Interviewer: The target is a resolvase/invertase-type recombinase catalytic domain-containing protein from Nocardia: MTRPYMAPRPLGSSLPKAVGYLRLELSGSAWEREELALLELAGQHRYDLVKTLRIGPQVWEPVSRLLIVVRRMGAEAVVTPTLDHVGAPEEVQRVCHLIVGSPGLILPRLNSFGGGR

The starting nanobody, numbered sequentially along its chain, is: QVQLQESGGGLVQAGGSLRLSCAASGSTIRYYPVGWYRQAPGKEREFVATIGFSGRTKYADSVKGRFTISRDNAKNTVYLQMNSLKPEDTAVYYCAVTDGGDPYRPSSVEYWGQGTQVTVSS

Co-folded model of the target and the binder:
């Protein structure tokens, strides 16, 4: 796995945005601690965590909901506790970076010269 | 800013079939769930069917086994194949892009289409 390239920030710019993502059926009673941990994780990677989605089991398409929020907010990364929350990480990677708390992964946004297949 | 345009509605005898199309413009809808809803005169809009980002589908009990939803992302279009139509299926049918939440809740809809009339005669 290659590490993502993070360009130097121009002087005076704000941090890029991130969206936090939790599936409550996976977090169980730990969801509050995990939400706080996502804030810390985003900060460690120098992202402004602008929103955390806490998705209950009643949500039919949680990753679609996440990606809609990511696009709407102009976020460049998703932060999540483990890969189990996202399922298929490449679906997120087509849109933005994916930062995983355990086991501490950065899965970079995918580049595609094949375009919109 | 997504615009949705339904087509394929019309008058059909009970037991017949129709295929509805929902063409999206303005932006790709490939990353969003897309659903069909219907509204009979004097009734609230009700969920009919939805197809998710991954191709997963969900149907209202009243249409299971008779209706099939599908998508063609290359054409930015979603279809509803309606077989074994009944007079009770008479309604205006709306295509909708949703937020991935509960498809039975109207608050899950981000963009509505214009609607197409389906009339099933006895």

Designer: All the structures and binding effects here are computed predictions, not measurements.

Interviewer: The first mutant is G52D. The binder's Gly52, in CDR2, only grazes the target's Trp60 and Glu61. What happens?

Designer: It ranks far worse than the starting design, our baseline, and gives no reliable binding arrangement. Aspartate probably crowds this spot and puts negative charge beside Glu61.

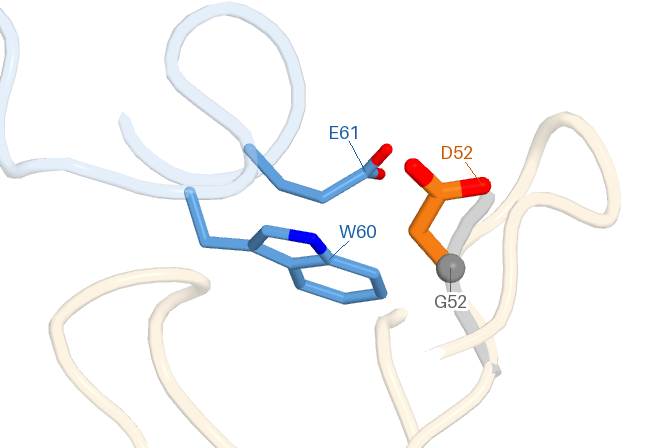
G52D overlaid on the baseline pose near Trp60 and Glu61, with the old side chain gray, the new one orange and target residues blue. Here and below, any dashes link polar atoms that lie close in one sampled model; the text follows the consensus of the predictions, so the two can differ.

Interviewer: What about R30G/R56F? The binder's Arg30, in CDR1, has no steady partner, while Arg56, in CDR2, lies against the target's Trp60 and hydrogen-bonds to its backbone.

Designer: Predicted binding is greatly reduced, and the pose is uncertain. Phenylalanine's side chain cannot donate that hydrogen bond, though glycine could also loosen CDR1.

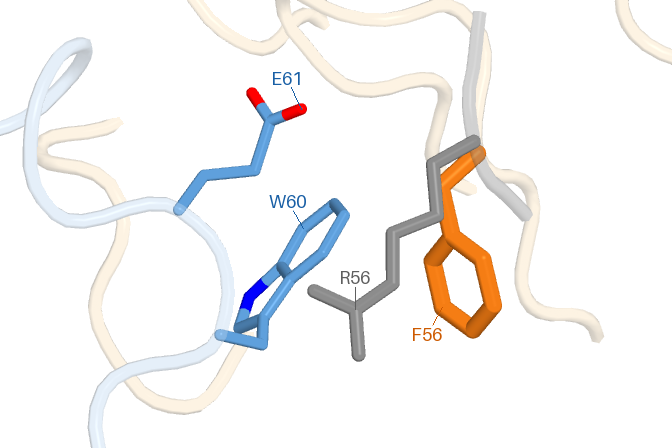
R56F beside the target's Trp60 and Glu61.

Interviewer: Next is S54T/G100N. In the binder, Ser54 of CDR2 brushes the target's Glu61, and Gly100 of CDR3 forms backbone-to-backbone hydrogen bonds with Trp60 and Glu61.

Designer: This mutant ranks worse, with no dependable pose. A side chain at 100 may hinder the close backbone approach, but the two changes cannot be separated.

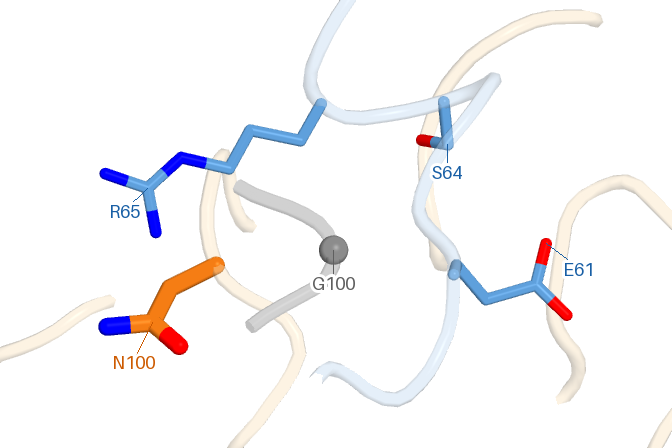
G100N with the target's Glu61, Ser64 and Arg65.

Interviewer: R30I/R56K returns to the binder's unpartnered Arg30 and to Arg56, which holds the target's Trp60. How does it fare?

Designer: It ranks better and becomes the baseline. Ile30 has no steady partner either. Lys56 keeps both interactions with Trp60 and also touches Glu61. Elsewhere, the binder's Tyr31 reaches the target's Val95, and Ser54 gains a backbone hydrogen bond to Glu61. Lysine may fit better while staying positive, though Ile30 could contribute indirectly.

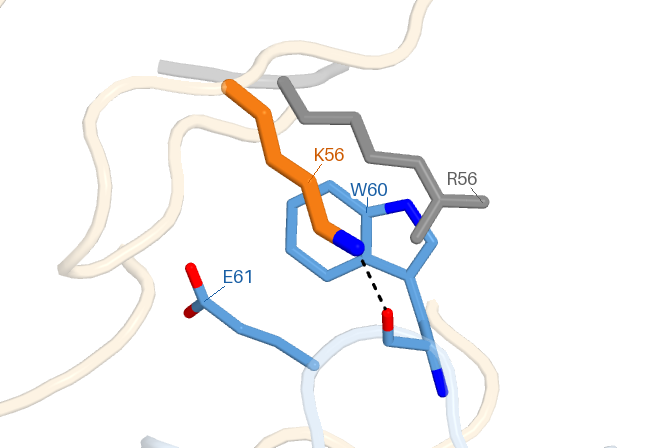
R56K beside the target's Trp60 and Glu61.

Interviewer: And G100E alone, where the binder's backbone pairs with the target's Trp60 and Glu61?

Designer: Predicted binding is sharply reduced, and no trustworthy pose emerges. The pairing probably depends on glycine's small size or flexibility, and Glu61 may also repel the added charge.

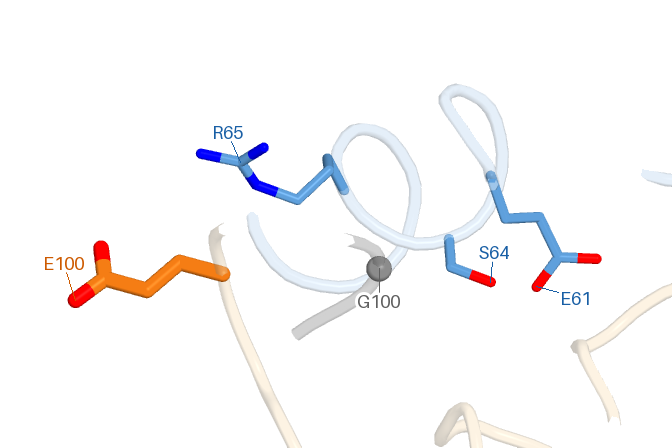
G100E overlaid on the baseline pose near the target's Glu61, Ser64 and Arg65.

Interviewer: Y32L replaces a CDR1 tyrosine resting against Ile68 on a target helix. What follows?

Designer: It ranks worse, and its placement is unclear. Leucine is hydrophobic, but may not cover Ile68 as the broad ring does.

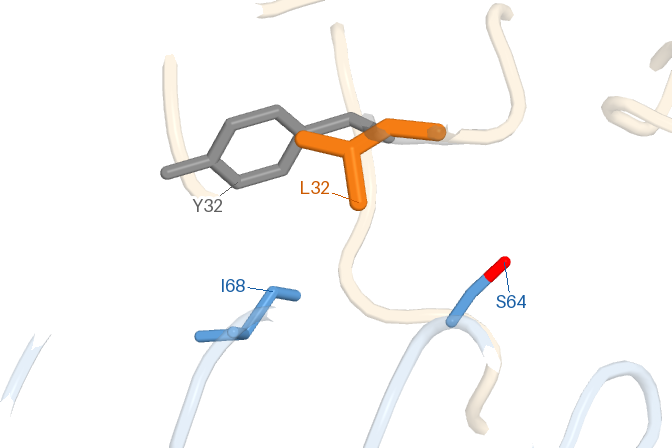
Y32L with the target's Ser64 and Ile68.

Interviewer: Now Y31Q/G52M. The binder's Tyr31 leans on the target's Arg71 and Val95, and Gly52 skims Trp60 and Glu61.

Designer: The pair ranks far worse, without a credible pose. Methionine may be too bulky at 52, and glutamine gives up nonpolar surface at 31. Either could be responsible.

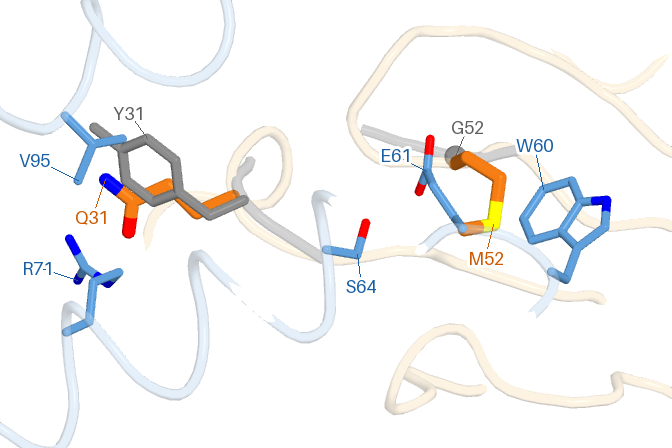
Y31Q/G52M overlaid on the baseline pose near the target's Trp60, Glu61, Ser64, Arg71 and Val95.

Interviewer: Take F53W/G100A. The binder's Phe53, in CDR2, contacts the target's Val63, Leu67 and Glu91 and makes a backbone hydrogen bond to Glu61. Gly100 pairs with the Trp60 and Glu61 backbone.

Designer: Predicted binding is much reduced, and the arrangement is unresolved. Both changes add bulk. Even a methyl group may disturb the pairing at 100, but tryptophan could share the blame.

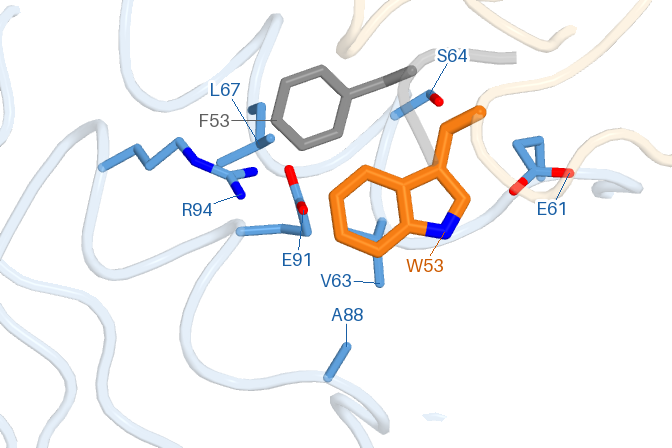
F53W among the target's Glu61, Val63, Ser64, Leu67, Glu91 and Arg94.

Interviewer: What does P33Y do? In this baseline, the CDR1 proline sits against the target's Trp60 and Ser64.

Designer: That mutant ranks far worse and has no convincing pose. Tyrosine probably overfills the space, and it removes proline's restraint on the loop.

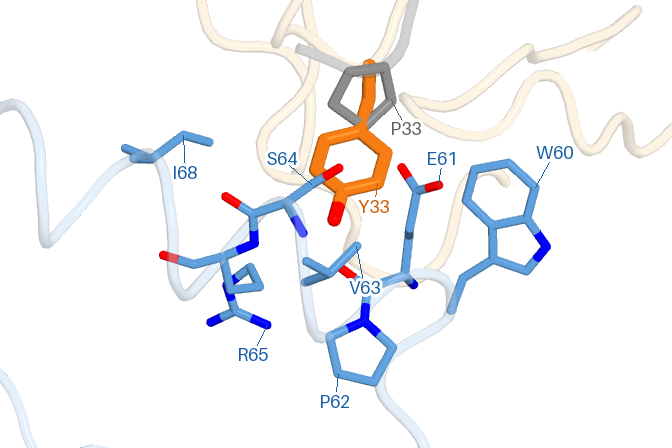
P33Y overlaid on the baseline pose near the target's Trp60, Glu61, Ser64, Arg65 and Ile68.

Interviewer: Then F53L, replacing the binder's ring beside the target's Val63, Leu67 and Glu91?

Designer: Predicted binding is reduced. Leu53 keeps the backbone bond to Glu61 and touches Ser64 and Glu91, but loses Val63 and Leu67. The binder's Ser54 also loses its hydrogen bonds to Glu61. Leucine seems to give up the ring's contacts without adding a polar interaction.

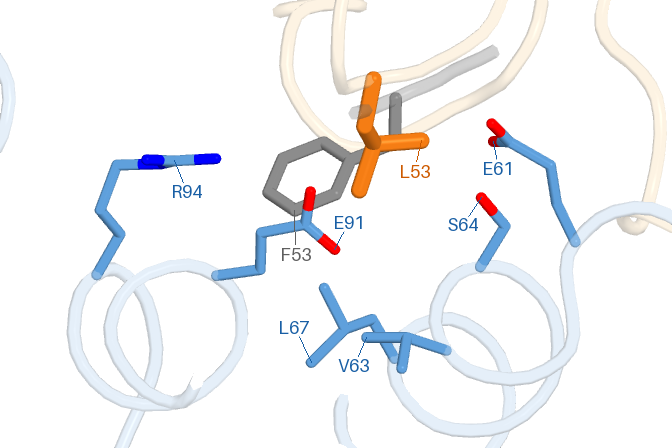
F53L among the target's Glu61, Val63, Ser64, Leu67, Glu91 and Arg94.

Interviewer: How about Y31L, at the binder's contact with the target's Arg71 and Val95?

Designer: It ranks far worse. With the pose uncertain, contacts cannot explain why, but hydrophobicity alone seems insufficient here.

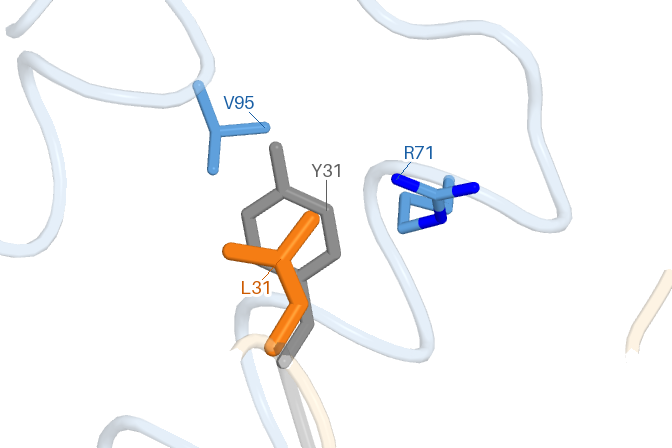
Y31L beside the target's Arg71 and Val95.

Interviewer: T28D/Y31I changes two CDR1 residues. Thr28 lightly touches the target's Arg71, and Tyr31 rests on Arg71 and Val95. What is the result?

Designer: Predicted binding is greatly improved, making this the baseline. Asp28 forms a salt bridge with Arg71. Ile31 nestles against Leu67, Ile68 and Arg71, and makes a backbone hydrogen bond to Ser64. The binder's Lys56 also gains a salt bridge with Glu61. Charge pairing and isoleucine's branching near the backbone may both suit this helix, but neither change is isolated.

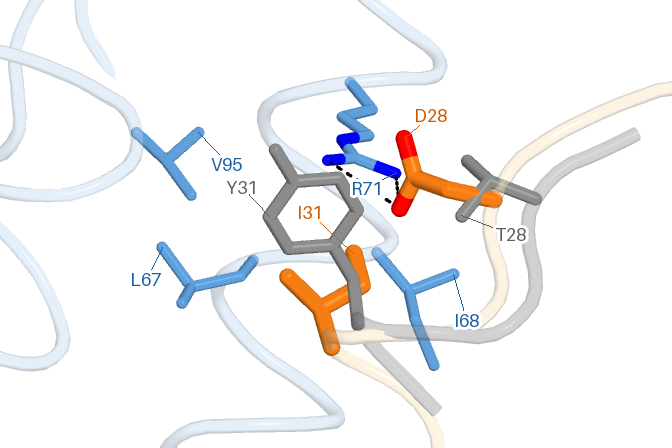
T28D/Y31I with the target's Leu67, Ile68, Arg71 and Val95.

Interviewer: Next comes G52P, at the binder's glancing contact with the target's Trp60 and Glu61.

Designer: It ranks far worse. Pro52 presses against both residues, but the binder's Phe53 loses its backbone bond to Glu61 and its Val63 contact, and Ile31 loses Ile68. Filling this space apparently displaces more useful interactions.

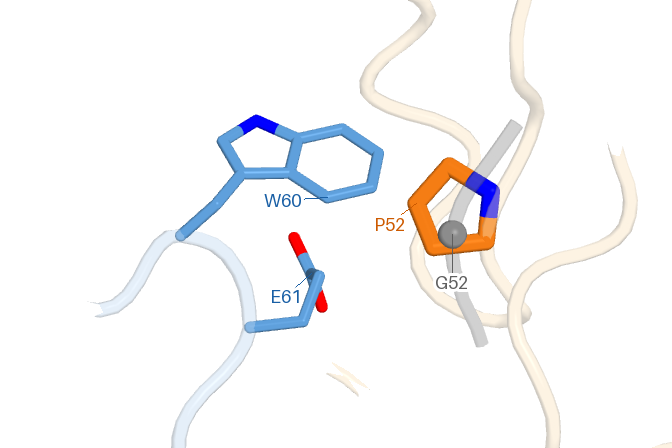
G52P beside the target's Trp60 and Glu61.

Interviewer: And F53Q? The binder's Phe53 still touches the target's Val63, Leu67 and Glu91, with its backbone bond to Glu61.

Designer: This one ranks better and is carried forward as the baseline. Gln53 keeps the Glu61 bond, lies against Val63 and Ser64, and hydrogen-bonds to Glu91. The site is partly polar, so an amide that satisfies Glu91 plausibly makes up for losing Leu67, which leucine could not do.

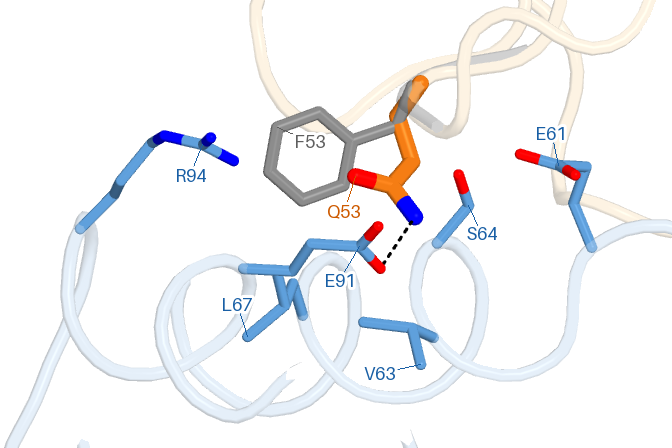
F53Q among the target's Glu61, Val63, Ser64, Leu67, Glu91 and Arg94.

Interviewer: Consider I31Q/Q53K. The binder's Ile31 bonds to the target's Ser64 and contacts Leu67, Ile68 and Arg71. Gln53 bonds to Glu61 and Glu91 and touches Val63 and Ser64.

Designer: Predicted binding is strongly reduced, with no reliable pose. Glutamine may suit the nonpolar patch poorly. Lysine could in principle pair with Glu91, but the target's Arg94 is also nearby. Which change matters more is unclear.

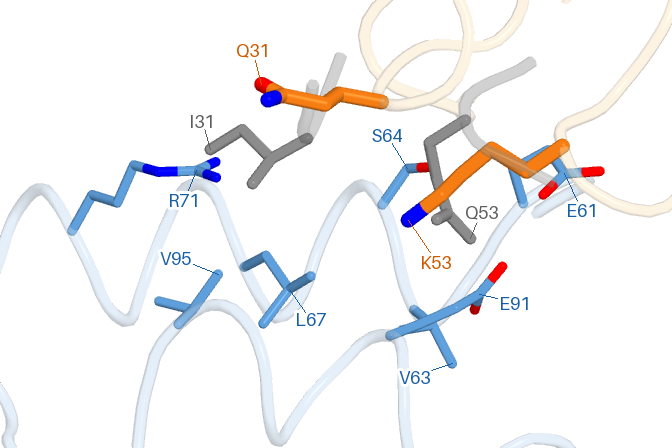
I31Q/Q53K with the target's Glu61, Val63, Ser64, Leu67, Arg71 and Glu91.

Interviewer: What about P33S? The binder's Pro33 now rests against the target's Glu61 and Ser64.

Designer: The mutant ranks worse. Ser33 only skims Trp60, Glu61 and Ser64. Together with the tyrosine result, this suggests that the position needs proline's compact, rigid shape.

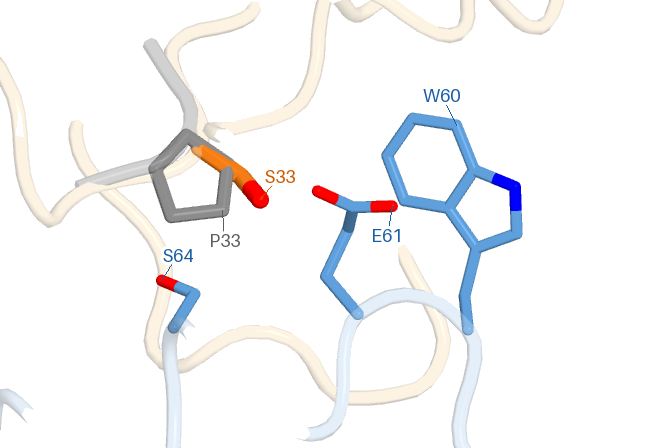
P33S with the target's Trp60, Glu61 and Ser64.

Interviewer: Now I31F/K56S. The binder's Ile31 bonds to Ser64 and covers Leu67, Ile68 and Arg71 on the target. Lys56 lies along Trp60, bonds to its backbone and forms a salt bridge with Glu61.

Designer: It ranks far worse. Phe31 retains only the Ser64 bond and the Leu67 contact. Ser56 hardly reaches Trp60 or Glu61, and the binder's Gly100 loses its backbone bond with Trp60. Both changes shed contacts, so both may contribute.

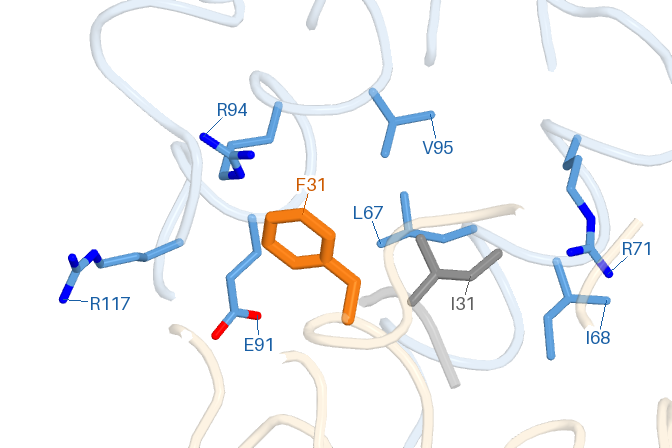
I31F near the target's Leu67, Ile68, Arg71 and Val95.

Interviewer: And S27I/G52Y? The binder's Ser27, in CDR1, brushes the target's Arg71, and Gly52 grazes Trp60 and Glu61.

Designer: Predicted binding is heavily reduced, and the pose shifts. Ile27 has no steady partner, while Tyr52 meets Glu61 and Ser64. The binder's Pro33 reaches Ile68, Phe47 reaches Trp60, and Gln53 bonds to the Ser64 backbone. But Asp28 loses its Arg71 salt bridge, and Ile31 loses its Ser64 bond and Leu67 contact. Tyrosine's bulk is the likelier cause, given the other results at 52, though it is not isolated.

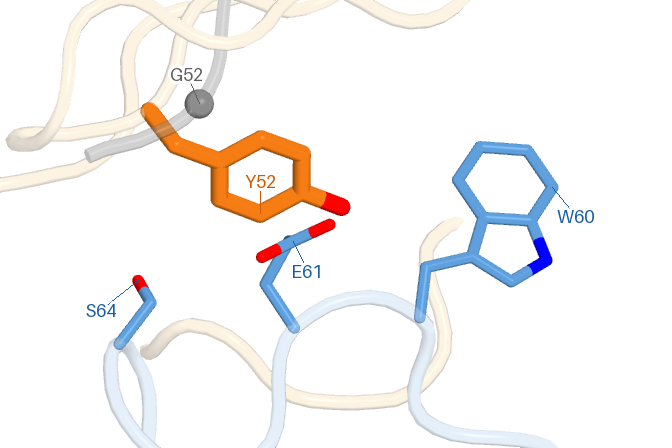
G52Y with the target's Trp60, Glu61 and Ser64.

Interviewer: Which design is best overall?

Designer: The one carrying T28D/R30I/Y31I/F53Q/R56K. It ranks far better than the start, and its interface is confidently predicted: QVQLQESGGGLVQAGGSLRLSCAASGSDIIIYPVGWYRQAPGKEREFVATIGQSGKTKYADSVKGRFTISRDNAKNTVYLQMNSLKPEDTAVYYCAVTDGGDPYRPSSVEYWGQGTQVTVSS

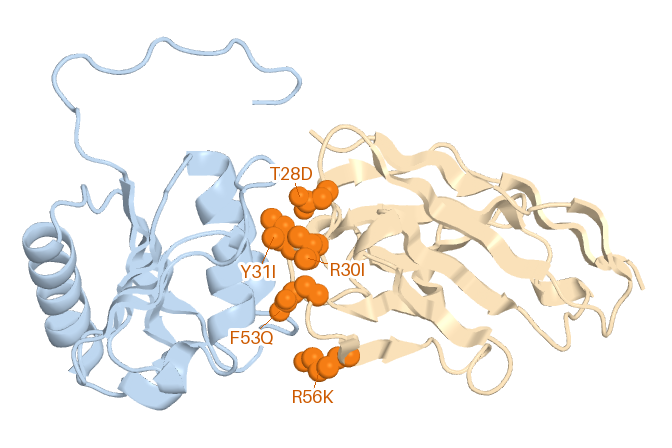
The final complex, with the target pale blue, the binder pale orange and side chains that differ from the start as orange spheres.

Interviewer: So what does this target want from a binder?

Designer: At the target's Trp60 and Glu61 loop, the predictions favor a close approach, with glycine at binder positions 52 and 100. They favor a long, positive side chain at 56, as in Lys56, and hydrogen bonding from Ser54 to Glu61. The binder's Thr50, Lys58 and Pro103 also surround Trp60, though they are never varied.

Along the target's helix from Val63 to Arg72, the favored binder residues are a branched, nonpolar Ile31, an aromatic Tyr32 and a compact Pro33. A neutral amide, Gln53, reaches across to the target's Glu91. Acidic residues meet the target's arginines: Asp28 with Arg71, a pairing introduced together with Ile31, and the unchanged Asp99 and Glu110 with Arg65 and Arg72.

The predictions argue against side chains at 52 or 100, replacing Pro33, and leucine at 31, 32 or 53. Mutants without a positive charge at 56 also rank far worse, though each carries a second change. Extra contact is disfavored when it displaces the existing hydrogen bonds and salt bridges.